Biochemist: What surface of the target does the binder cover? The target is a GIY-YIG nuclease family protein from Jeotgalibacillus, possibly just one domain of it, and the binder is a nanobody.

Target sequence: MERETDHYFYVLYCRDGSYYGGYTIDLDRRLEQHNAGTASKYTRTRRPVEMIHHEVFSTKREAMQAEYAFKKQTRRQKDRYLEERRECHASNSAKLSST

Starting nanobody: QVQLQESGGGLVQAGGSLRLSCAASGSTFSGRPMGWYRQAPGKEREFVAAIYEVREPNYADSVKGRFTISRDNAKNTVYLQMNSLKPEDTAVYYCAVLPYDGREPEYWGQGTQVTVSS

Co-folded model of the target and the binder:
Amino acid sequence: MERETDHYFYVLYCRDGSYYGGYTIDLDRRLEQHNAGTASKYTRTRRPVEMIHHEVFSTKREAMQAEYAFKKQTRRQKDRYLEERRECHASNSAKLSST
Amino acid sequence: QVQLQESGGGLVQAGGSLRLSCAASGSTFSGRPMGWYRQAPGKEREFVAAIYEVREPNYADSVKGRFTISRDNAKNTVYLQMNSLKPEDTAVYYCAVLPYDGREPEYWGQGTQVTVSS
């Protein structure tokens, strides 16, 4: 069962510019809940929110450990963490530079 | 499965305007990045515009200042307002759902033809 279900750590960018780290097994549903105001007090007052990052894990424990590690970082550390991952996803703009 | 339906294409004179619509249906699209791409005959599909929930929209250089992307989350619909159209804008226009932090669109619409005559 766990081997067949992906577990996600994710990061939201909120209207006030703050980050929210979370865990889910369904990114689309969880984002919808946040924007509906039924997920978290933090994001409810900072809607709309946008998912800007996610990581996939085979177990809930691993995903929640990633969430915990992110949450305890300072804003500057979070910015660096996300920028490094963005560089790994350098083509997030949906273009291929050579074509 | 996600379904995207484009509409609003057609034939227009150079300098004219068109407004494309993309109605999305499926399990969840609220808050997803959405985009428009186009493919001219004999060319590869190219990026046109993307819209996000919080961040500012992004545009290809070739359409900046002429095209405007917008969305209506209540209708689960994305729009592309195309002004000052040029013959070079002639293409099949595709609506797409973008991954939250990836680069390749996950889902594509059927496409709608835009033809700009000189």
């Amino acid at each position: 069962m766990e081997r067949e279900t992906d577990h996600y750590f994710y990061v939201l960018y909120c209207r006030d510019g703050s980050y929210y780290g979370g865990y889910t097994i369904d990114l689309d549903r969880r984002l919808e809940q946040h924007n509906a105001g039924t997920a978290s007090k933090y994001t409810r007052t900072r809607r709309p929110v946008e998912m800007i990052h996610h990581e996939v894990f085979s177990t809930k424990r691993e995903a929640m450990q990633a969430e915990y590690a992110f949450k305890k970082q300072t804003r500057r550390q979070k910015d660096r963490y996300l920028e490094e991952r963005r560089e790994c996803h350098a083509s997030n703009s949906a273009k291929l530079s050579s074509t | 499965q996600v379904q995207l339906q484009e509409s609003g294409g057609g034939l227009v004179q150079a300098g004219g305007s068109l407004r494309l619509s993309c109605a999305a249906s499926g399990s969840t699209f609220s808050g997803r990045p959405m985009g428009w791409y186009r493919q001219a005959p004999g060319k590869e599909r190219e990026f046109v515009a993307a819209i996000y929930e919080v961040r500012e929209p992004n545009y290809a250089d070739s359409v900046k200042g002429r095209f405007t992307i917008s969305r209506d989350n209540a209708k689960n619909t994305v729009y592309l307002q195309m002004n000052s159209l040029k013959p070079e804008d002639t293409a099949v226009y595709y609506c797409a759902v973008l991954p939250y932090d990836g680069r390749e669109p996950e889902y594509w619409g059927q496409g709608t033809q835009v033809t700009v005559s000189s």

Structural biologist: The site spans a helix running through Leu27 to Asn35, a neighboring strand from Val49 to His54, and the target's C-terminal stretch. Every structure and every effect on binding here is computed, not measured. Numbering is sequential along each chain, with no antibody scheme. The starting nanobody, our first incumbent, has no reliably predicted position on the target.

Biochemist: What does Y100V do in CDR3?

Structural biologist: It comes out behind in the prediction. Valine trades an aromatic ring for a small branched side chain, but neither design docks convincingly, so contacts cannot explain the difference.

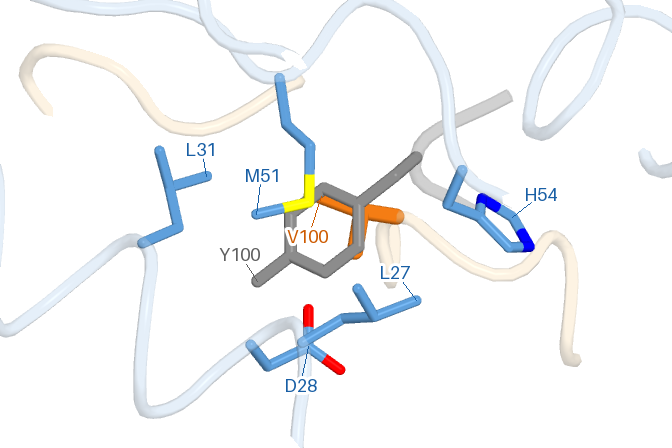
Y100V near target Leu27, Asp28, Leu31, Met51 and His54, with the old side chain gray, the new one orange and target residues blue. In every panel, a dashed line is a polar contact in that particular model; the description keeps to bonds found in a majority of the models.

Biochemist: And Y100S+G102V, both in CDR3?

Structural biologist: This mutant is predicted to weaken binding. Serine removes the ring and valine restricts a flexible backbone, but the placement remains uncertain and I cannot separate their effects.

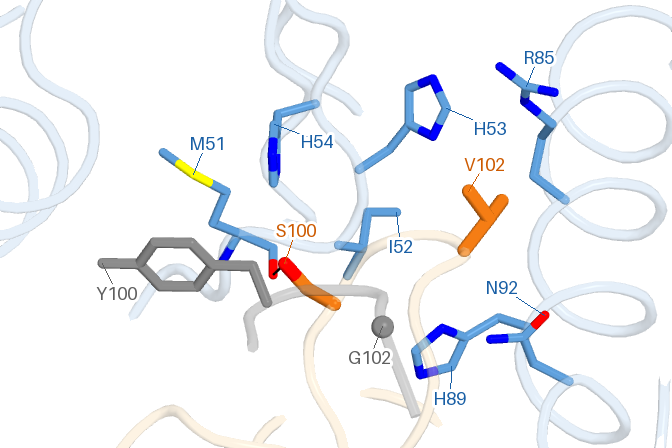
Y100S+G102V with target Met51, Ile52, His53 and His54.

Biochemist: How about R55K in CDR2?

Structural biologist: It also comes out behind in the prediction. Lysine keeps the charge with fewer hydrogen-bond donors, though without a settled pose I cannot say whether that matters.

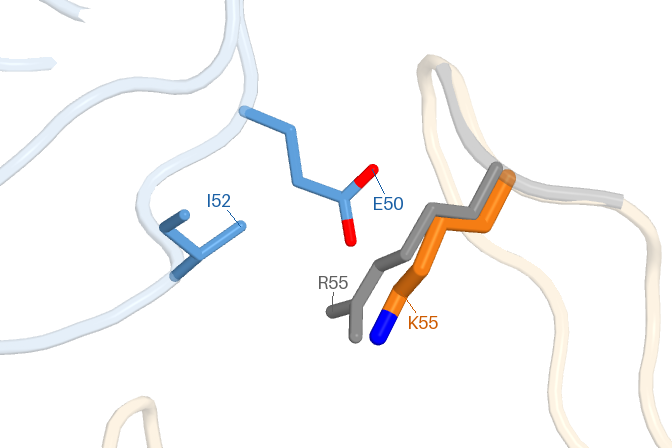
R55K beside target Glu50 and Ile52.

Biochemist: What about Y52R+Y100F?

Structural biologist: The pair is predicted to strengthen binding greatly and becomes the incumbent. A well-defined pose appears. In CDR2, Arg52 lies against the target's Glu50 and forms a salt bridge with it. In CDR3, Phe100, which lacks tyrosine's hydroxyl, rests on target Leu27, Asp28, Leu31 and Met51. A positive charge suits the glutamate and a nonpolar ring suits that largely greasy patch, but neither substitution can take sole credit.

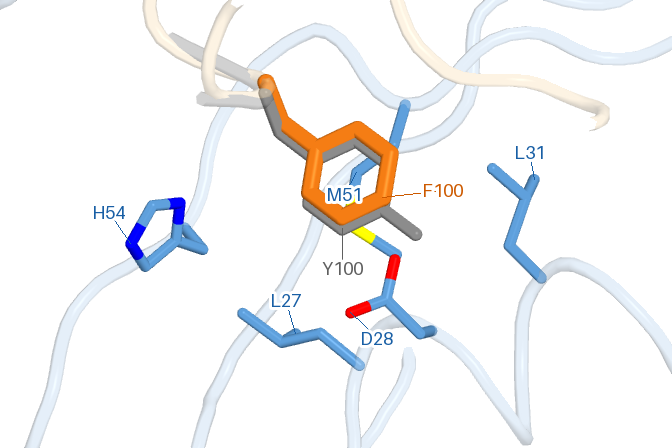
Y100F among target Leu27, Asp28, Leu31, Met51 and His54.

Biochemist: How does R55Y+N58V fare in CDR2?

Structural biologist: Far behind in the prediction, with no dependable pose. The binder's Arg55 lies against target Tyr13, Glu50 and Ile52, holding Glu50 through a salt bridge and a backbone hydrogen bond, while its Asn58 has no stable contact. Tyrosine cannot form that salt bridge, which is the likelier problem, although valine could contribute.

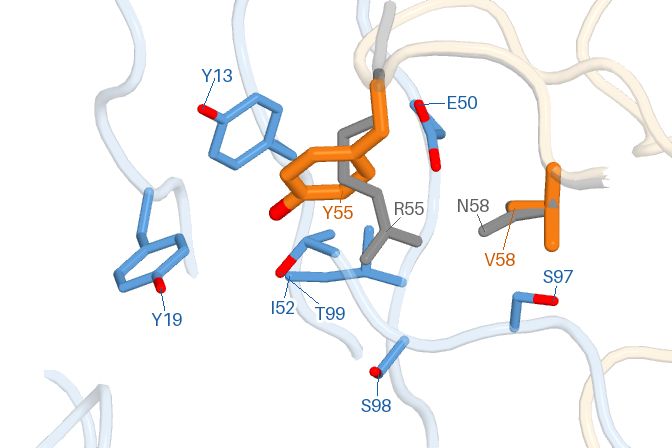
R55Y+N58V laid onto the earlier design's pose, with target Tyr13, Glu50 and Ile52.

Biochemist: And F100D+D101N?

Structural biologist: Predicted binding weakens sharply, and the docking becomes uncertain. The incumbent has Phe100 on the target's leucine and methionine patch and Asp101 against target His54. Aspartate at 100 would put a negative charge among nonpolar groups and near target Asp28. That looks costly, but neutralizing position 101 may matter too.

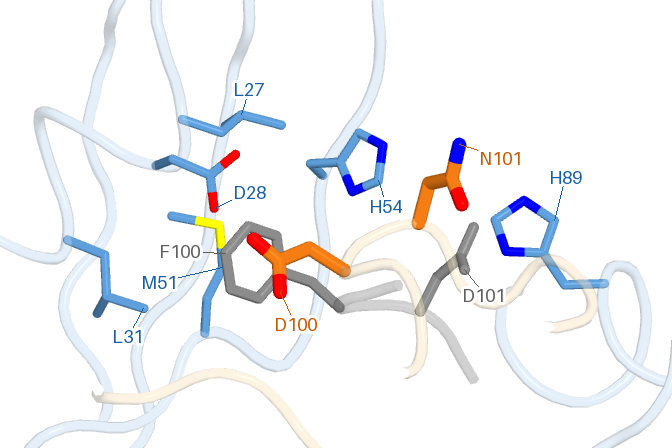
F100D+D101N laid onto the earlier design's pose, with target Leu27, Asp28, Leu31, Met51 and His54.

Biochemist: What happens with P99G in CDR3?

Structural biologist: It comes out ahead in the prediction and is carried forward. Neither proline nor glycine makes a lasting contact with the target. However, the binder's Phe100 now reaches target His54, and its Val54 reaches target Cys14 and Arg15. Removing proline's backbone constraint may let the loop, and with it the nanobody, settle more closely.

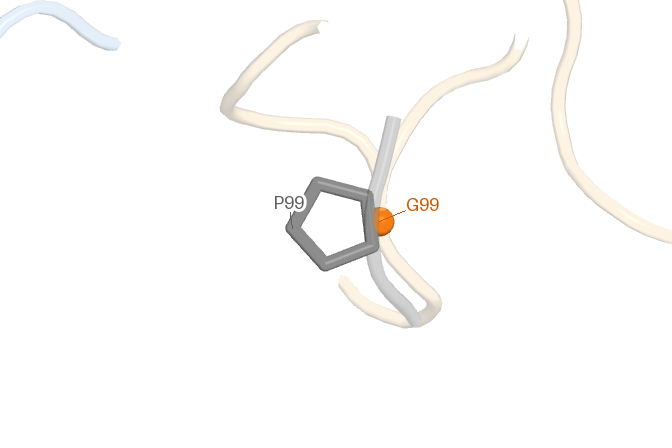
P99G, with no target residue close enough to be drawn.

Biochemist: What does V54R do in CDR2?

Structural biologist: It is predicted to weaken binding severely, leaving no trustworthy pose. The binder's Val54 nestles against target Tyr13, Cys14, Arg15, Val49 and Glu50, with a backbone hydrogen bond to Glu50. Arginine is probably too long for that spot, and it brings a positive charge near the target's Arg15.

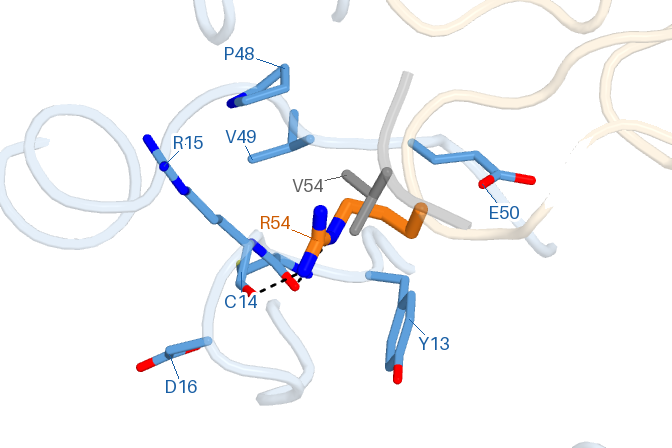
V54R with target Tyr13, Cys14, Arg15, Val49 and Glu50.

Biochemist: And E56S, in the same loop?

Structural biologist: Predicted binding is essentially unchanged, so the incumbent stays. Neither side chain engages the target consistently, which probably explains why losing the charge matters so little.

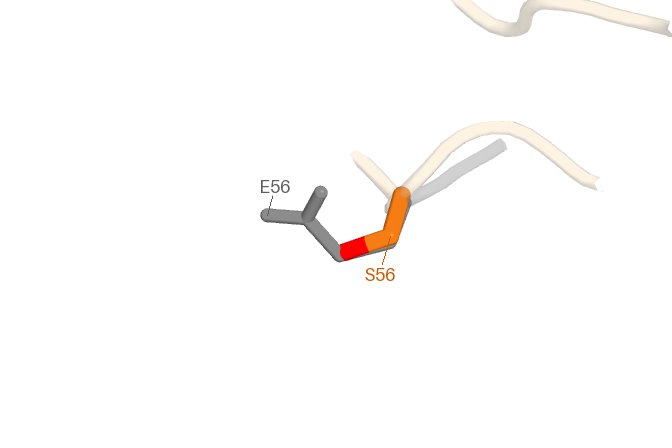
E56S, with no target residue near enough to be shown.

Biochemist: How about R32Y+E53W, in CDR1 and CDR2?

Structural biologist: That mutant comes out far behind in the prediction. The salt bridge from binder Arg32 to target Asp28 becomes a hydrogen bond from tyrosine. Where the binder's Glu53 only grazes target Pro48, Val49 and Glu50, tryptophan presses on Pro48. The pose shifts, and the contacts gained with P99G disappear. Lost charge pairing, added bulk or both could be responsible.

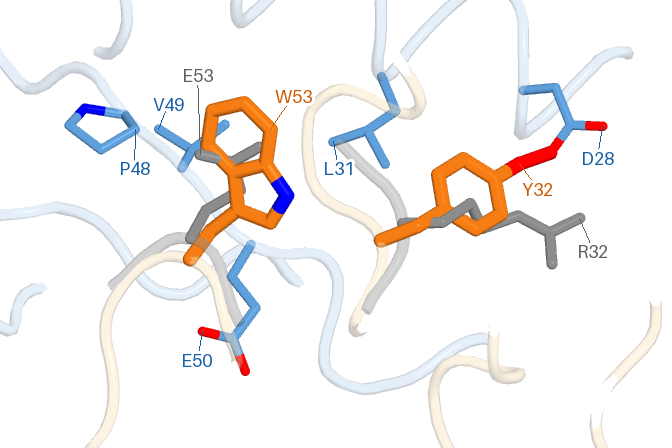
R32Y+E53W with target Asp28, Pro48, Val49 and Glu50.

Biochemist: What about G31L+F100I?

Structural biologist: It is predicted to strengthen binding and takes over as incumbent. In CDR1, Gly31 hardly reaches the target's Leu31, whereas the new leucine lies along that residue, Glu32 and Asn35 on the target helix. Ile100 keeps the hydrophobic patch but gives up target His54, which now hydrogen-bonds to the binder's Asp101. Asp101 also settles against target Ile52 and His53. These gains apparently outweigh the binder's losses, Val54's contacts with target Cys14 and Arg15 and Arg103's hydrogen bond to the target's His89 backbone.

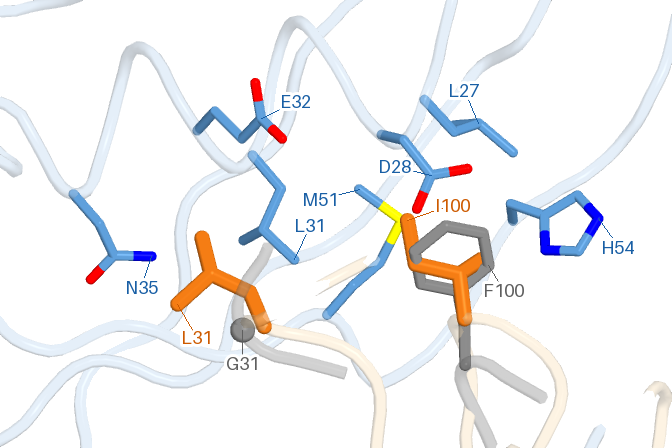
G31L+F100I with target Leu27, Asp28, Leu31, Glu32, Asn35 and Met51.

Biochemist: And E53A+I100F?

Structural biologist: It falls behind in the prediction. The binder's Glu53 has a backbone hydrogen bond to target Glu50, while alanine merely rests against it. Phe100 regains target His54, but the pose moves. Despite some new contacts elsewhere, the binder's Leu31 leaves target Leu31 and Glu32, and its Arg55 leaves target Ile52. Either substitution could drive that movement.

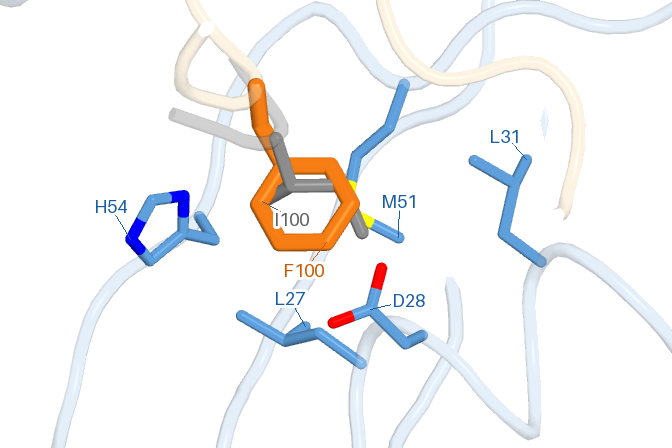
I100F, from E53A+I100F, with target Leu27, Asp28, Leu31, Met51 and His54.

Biochemist: What does I100F do alone?

Structural biologist: It is predicted to weaken binding. The ring covers the same patch and adds target His54, and the binder's Arg52 gains a salt bridge to target Glu50. But its Asp101 loses the hydrogen bond to His54 and its packing on target Ile52 and His53. I infer that the smaller isoleucine lets its neighbor sit better against the strand.

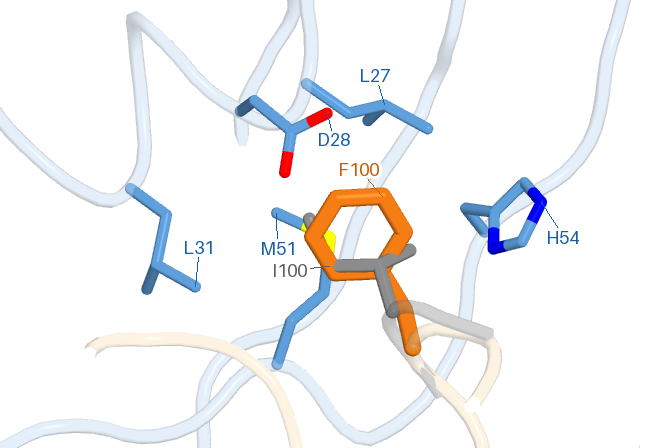
I100F alone, with target Leu27, Asp28, Leu31, Met51 and His54.

Biochemist: How does E53S fare?

Structural biologist: It comes out ahead in the prediction and becomes the incumbent. Serine keeps the backbone hydrogen bond to target Glu50 and removes a negative charge beside that glutamate, plausibly easing repulsion. Elsewhere, the binder's Arg103 gains a backbone-to-backbone hydrogen bond with target Ser98, while its Phe29 loses touch with target Asp28.

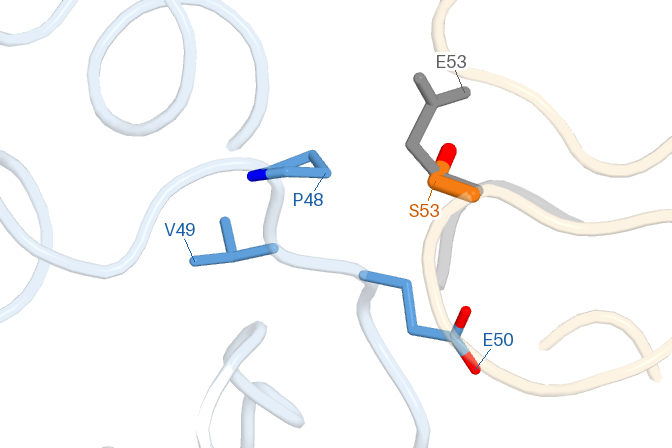
E53S beside target Pro48, Val49 and Glu50.

Biochemist: And I100F+G102S?

Structural biologist: A large predicted weakening. Phe100 touches the same target residues as isoleucine, but Ser102 loses glycine's backbone hydrogen bond to target Ser98. The binder's framework Tyr37 also lets go of target Leu96, and its Leu31 of target Glu32. Serine may disturb a turn that suits glycine, though this mutant cannot show that.

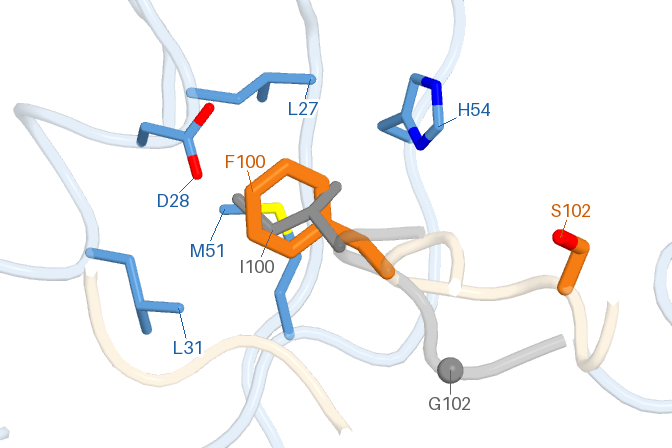
I100F, from I100F+G102S, with target Leu27, Asp28, Leu31, Met51 and His54.

Biochemist: What about I100F by itself, now with Ser53 present?

Structural biologist: It comes out far behind in the prediction, so G102S is not needed for a large loss. The local contacts are unchanged, yet the binder's Tyr37 loses its packing and hydrogen bond with target Leu96, and its Phe47 loses a backbone hydrogen bond with target Lys95. The bulkier ring may disturb the fit at a distance, but its own contacts do not explain how.

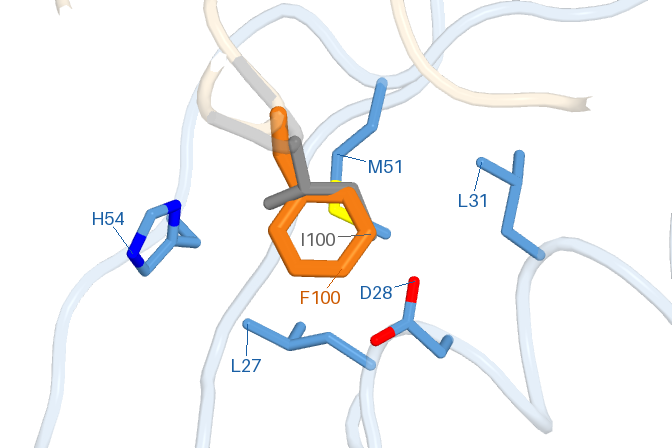
I100F in the Ser53 design, with target Leu27, Asp28, Leu31, Met51 and His54.

Biochemist: What happens with R32H+R103S?

Structural biologist: Binding is predicted to weaken greatly. Histidine at 32 offers target Asp28 a hydrogen bond in place of a salt bridge. The binder's Arg103 hydrogen-bonds to target His53, the Ile52 backbone and Ser98, linking the strand and the tail, while the short serine only brushes target Ser91 and Ala94. The pose shifts, and new contacts elsewhere apparently fail to compensate. Both arginines go together, so I cannot divide the loss.

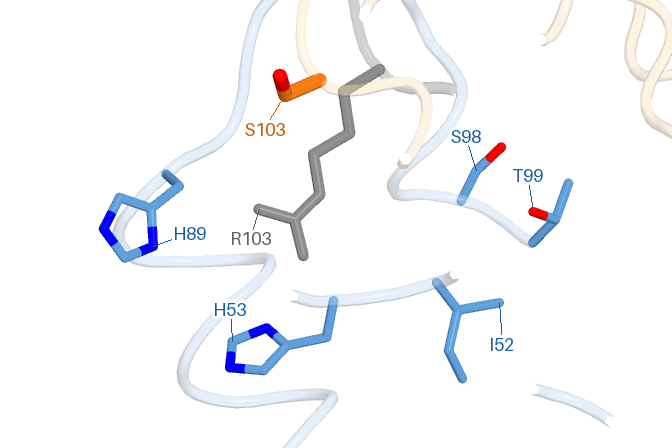
R103S, from R32H+R103S, with target Ile52, His53 and Ser98.

Biochemist: And L31I+I100D?

Structural biologist: Far behind in the prediction, and no longer docked with any certainty. Isoleucine branches nearer the backbone than leucine and may fit less well against target Leu31, Glu32 and Asn35. Aspartate at 100 again replaces a nonpolar side chain with a charge at the hydrophobic patch. I suspect it more, though neither mutant carrying it isolates it.

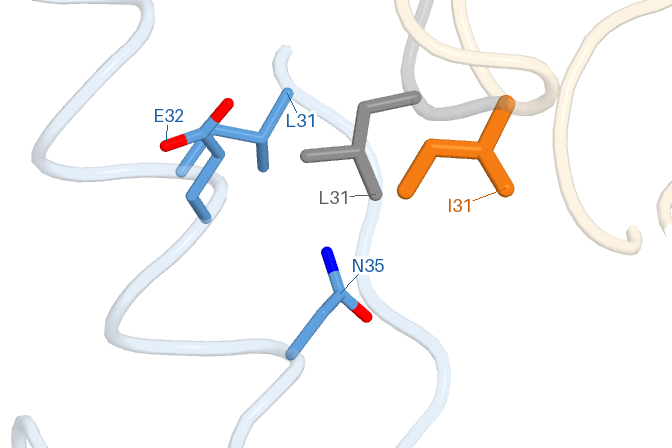
L31I, from L31I+I100D, laid onto the earlier design's pose, with target Leu31, Glu32 and Asn35.

Biochemist: How about S27V+R55Y?

Structural biologist: The pair is predicted to weaken binding sharply, again without a settled pose. Ser27 in CDR1 only skims target Glu32, whereas the binder's Arg55 packs against target Tyr13 and Ile52 and forms a salt bridge with Glu50. Both mutants carrying R55Y lose the pose, each with a peripheral second substitution, which points toward the arginine without proving it.

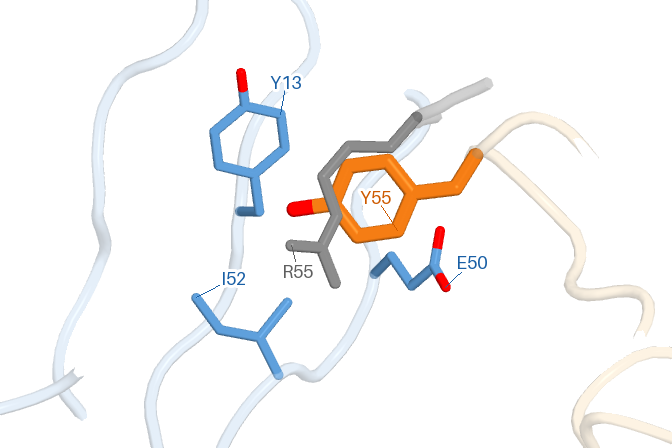
R55Y, from S27V+R55Y, with target Tyr13, Glu50 and Ile52.

Biochemist: Which design is best overall?

Structural biologist: The incumbent carrying G31L+Y52R+E53S+P99G+Y100I. It comes out far ahead of the start in the prediction, with a confidently modelled interface.

Its sequence: QVQLQESGGGLVQAGGSLRLSCAASGSTFSLRPMGWYRQAPGKEREFVAAIRSVREPNYADSVKGRFTISRDNAKNTVYLQMNSLKPEDTAVYYCAVLGIDGREPEYWGQGTQVTVSS

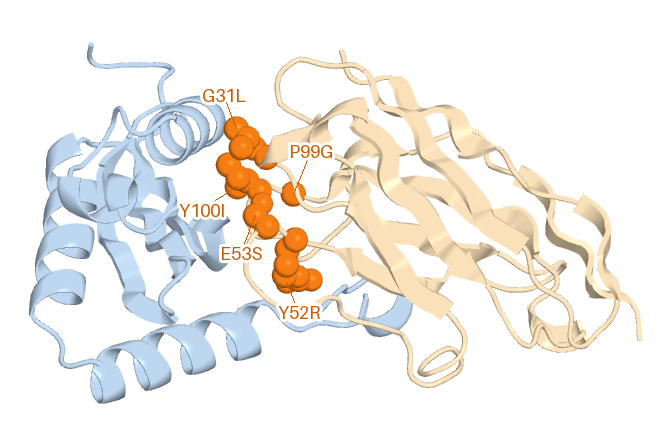
The whole final complex, with the target pale blue, the binder pale orange and the side chains that differ from the start as orange spheres.

Biochemist: So what does this target want from a binder?

Structural biologist: The predictions favor nonpolar side chains against the target's helix, with leucine at binder position 31 and isoleucine at 100, on the patch around target Leu27, Leu31 and Met51. Glycine is preferred to proline at binder position 99, probably for its flexibility.

Around target Glu50, they favor a CDR2 with arginines at 52 and 55, a small polar serine at 53 and a compact valine at 54. The binder's Arg32 pairs with target Asp28. Its Asp101 and Arg103 hydrogen-bond along the strand at target Ile52 to His54, while Gly102 and Arg103 hold target Ser98. Framework Tyr37 and Phe47 secure the tail at target Leu96 and Lys95. Several of these preferences rest on paired substitutions or on contacts alone.

The predictions argue against arginine at binder position 54 and against phenylalanine at 100 once Leu31 is in place. More tentatively, they argue against a negative charge at 100, bulk at 53, and giving up the arginines at 32, 55 or 103.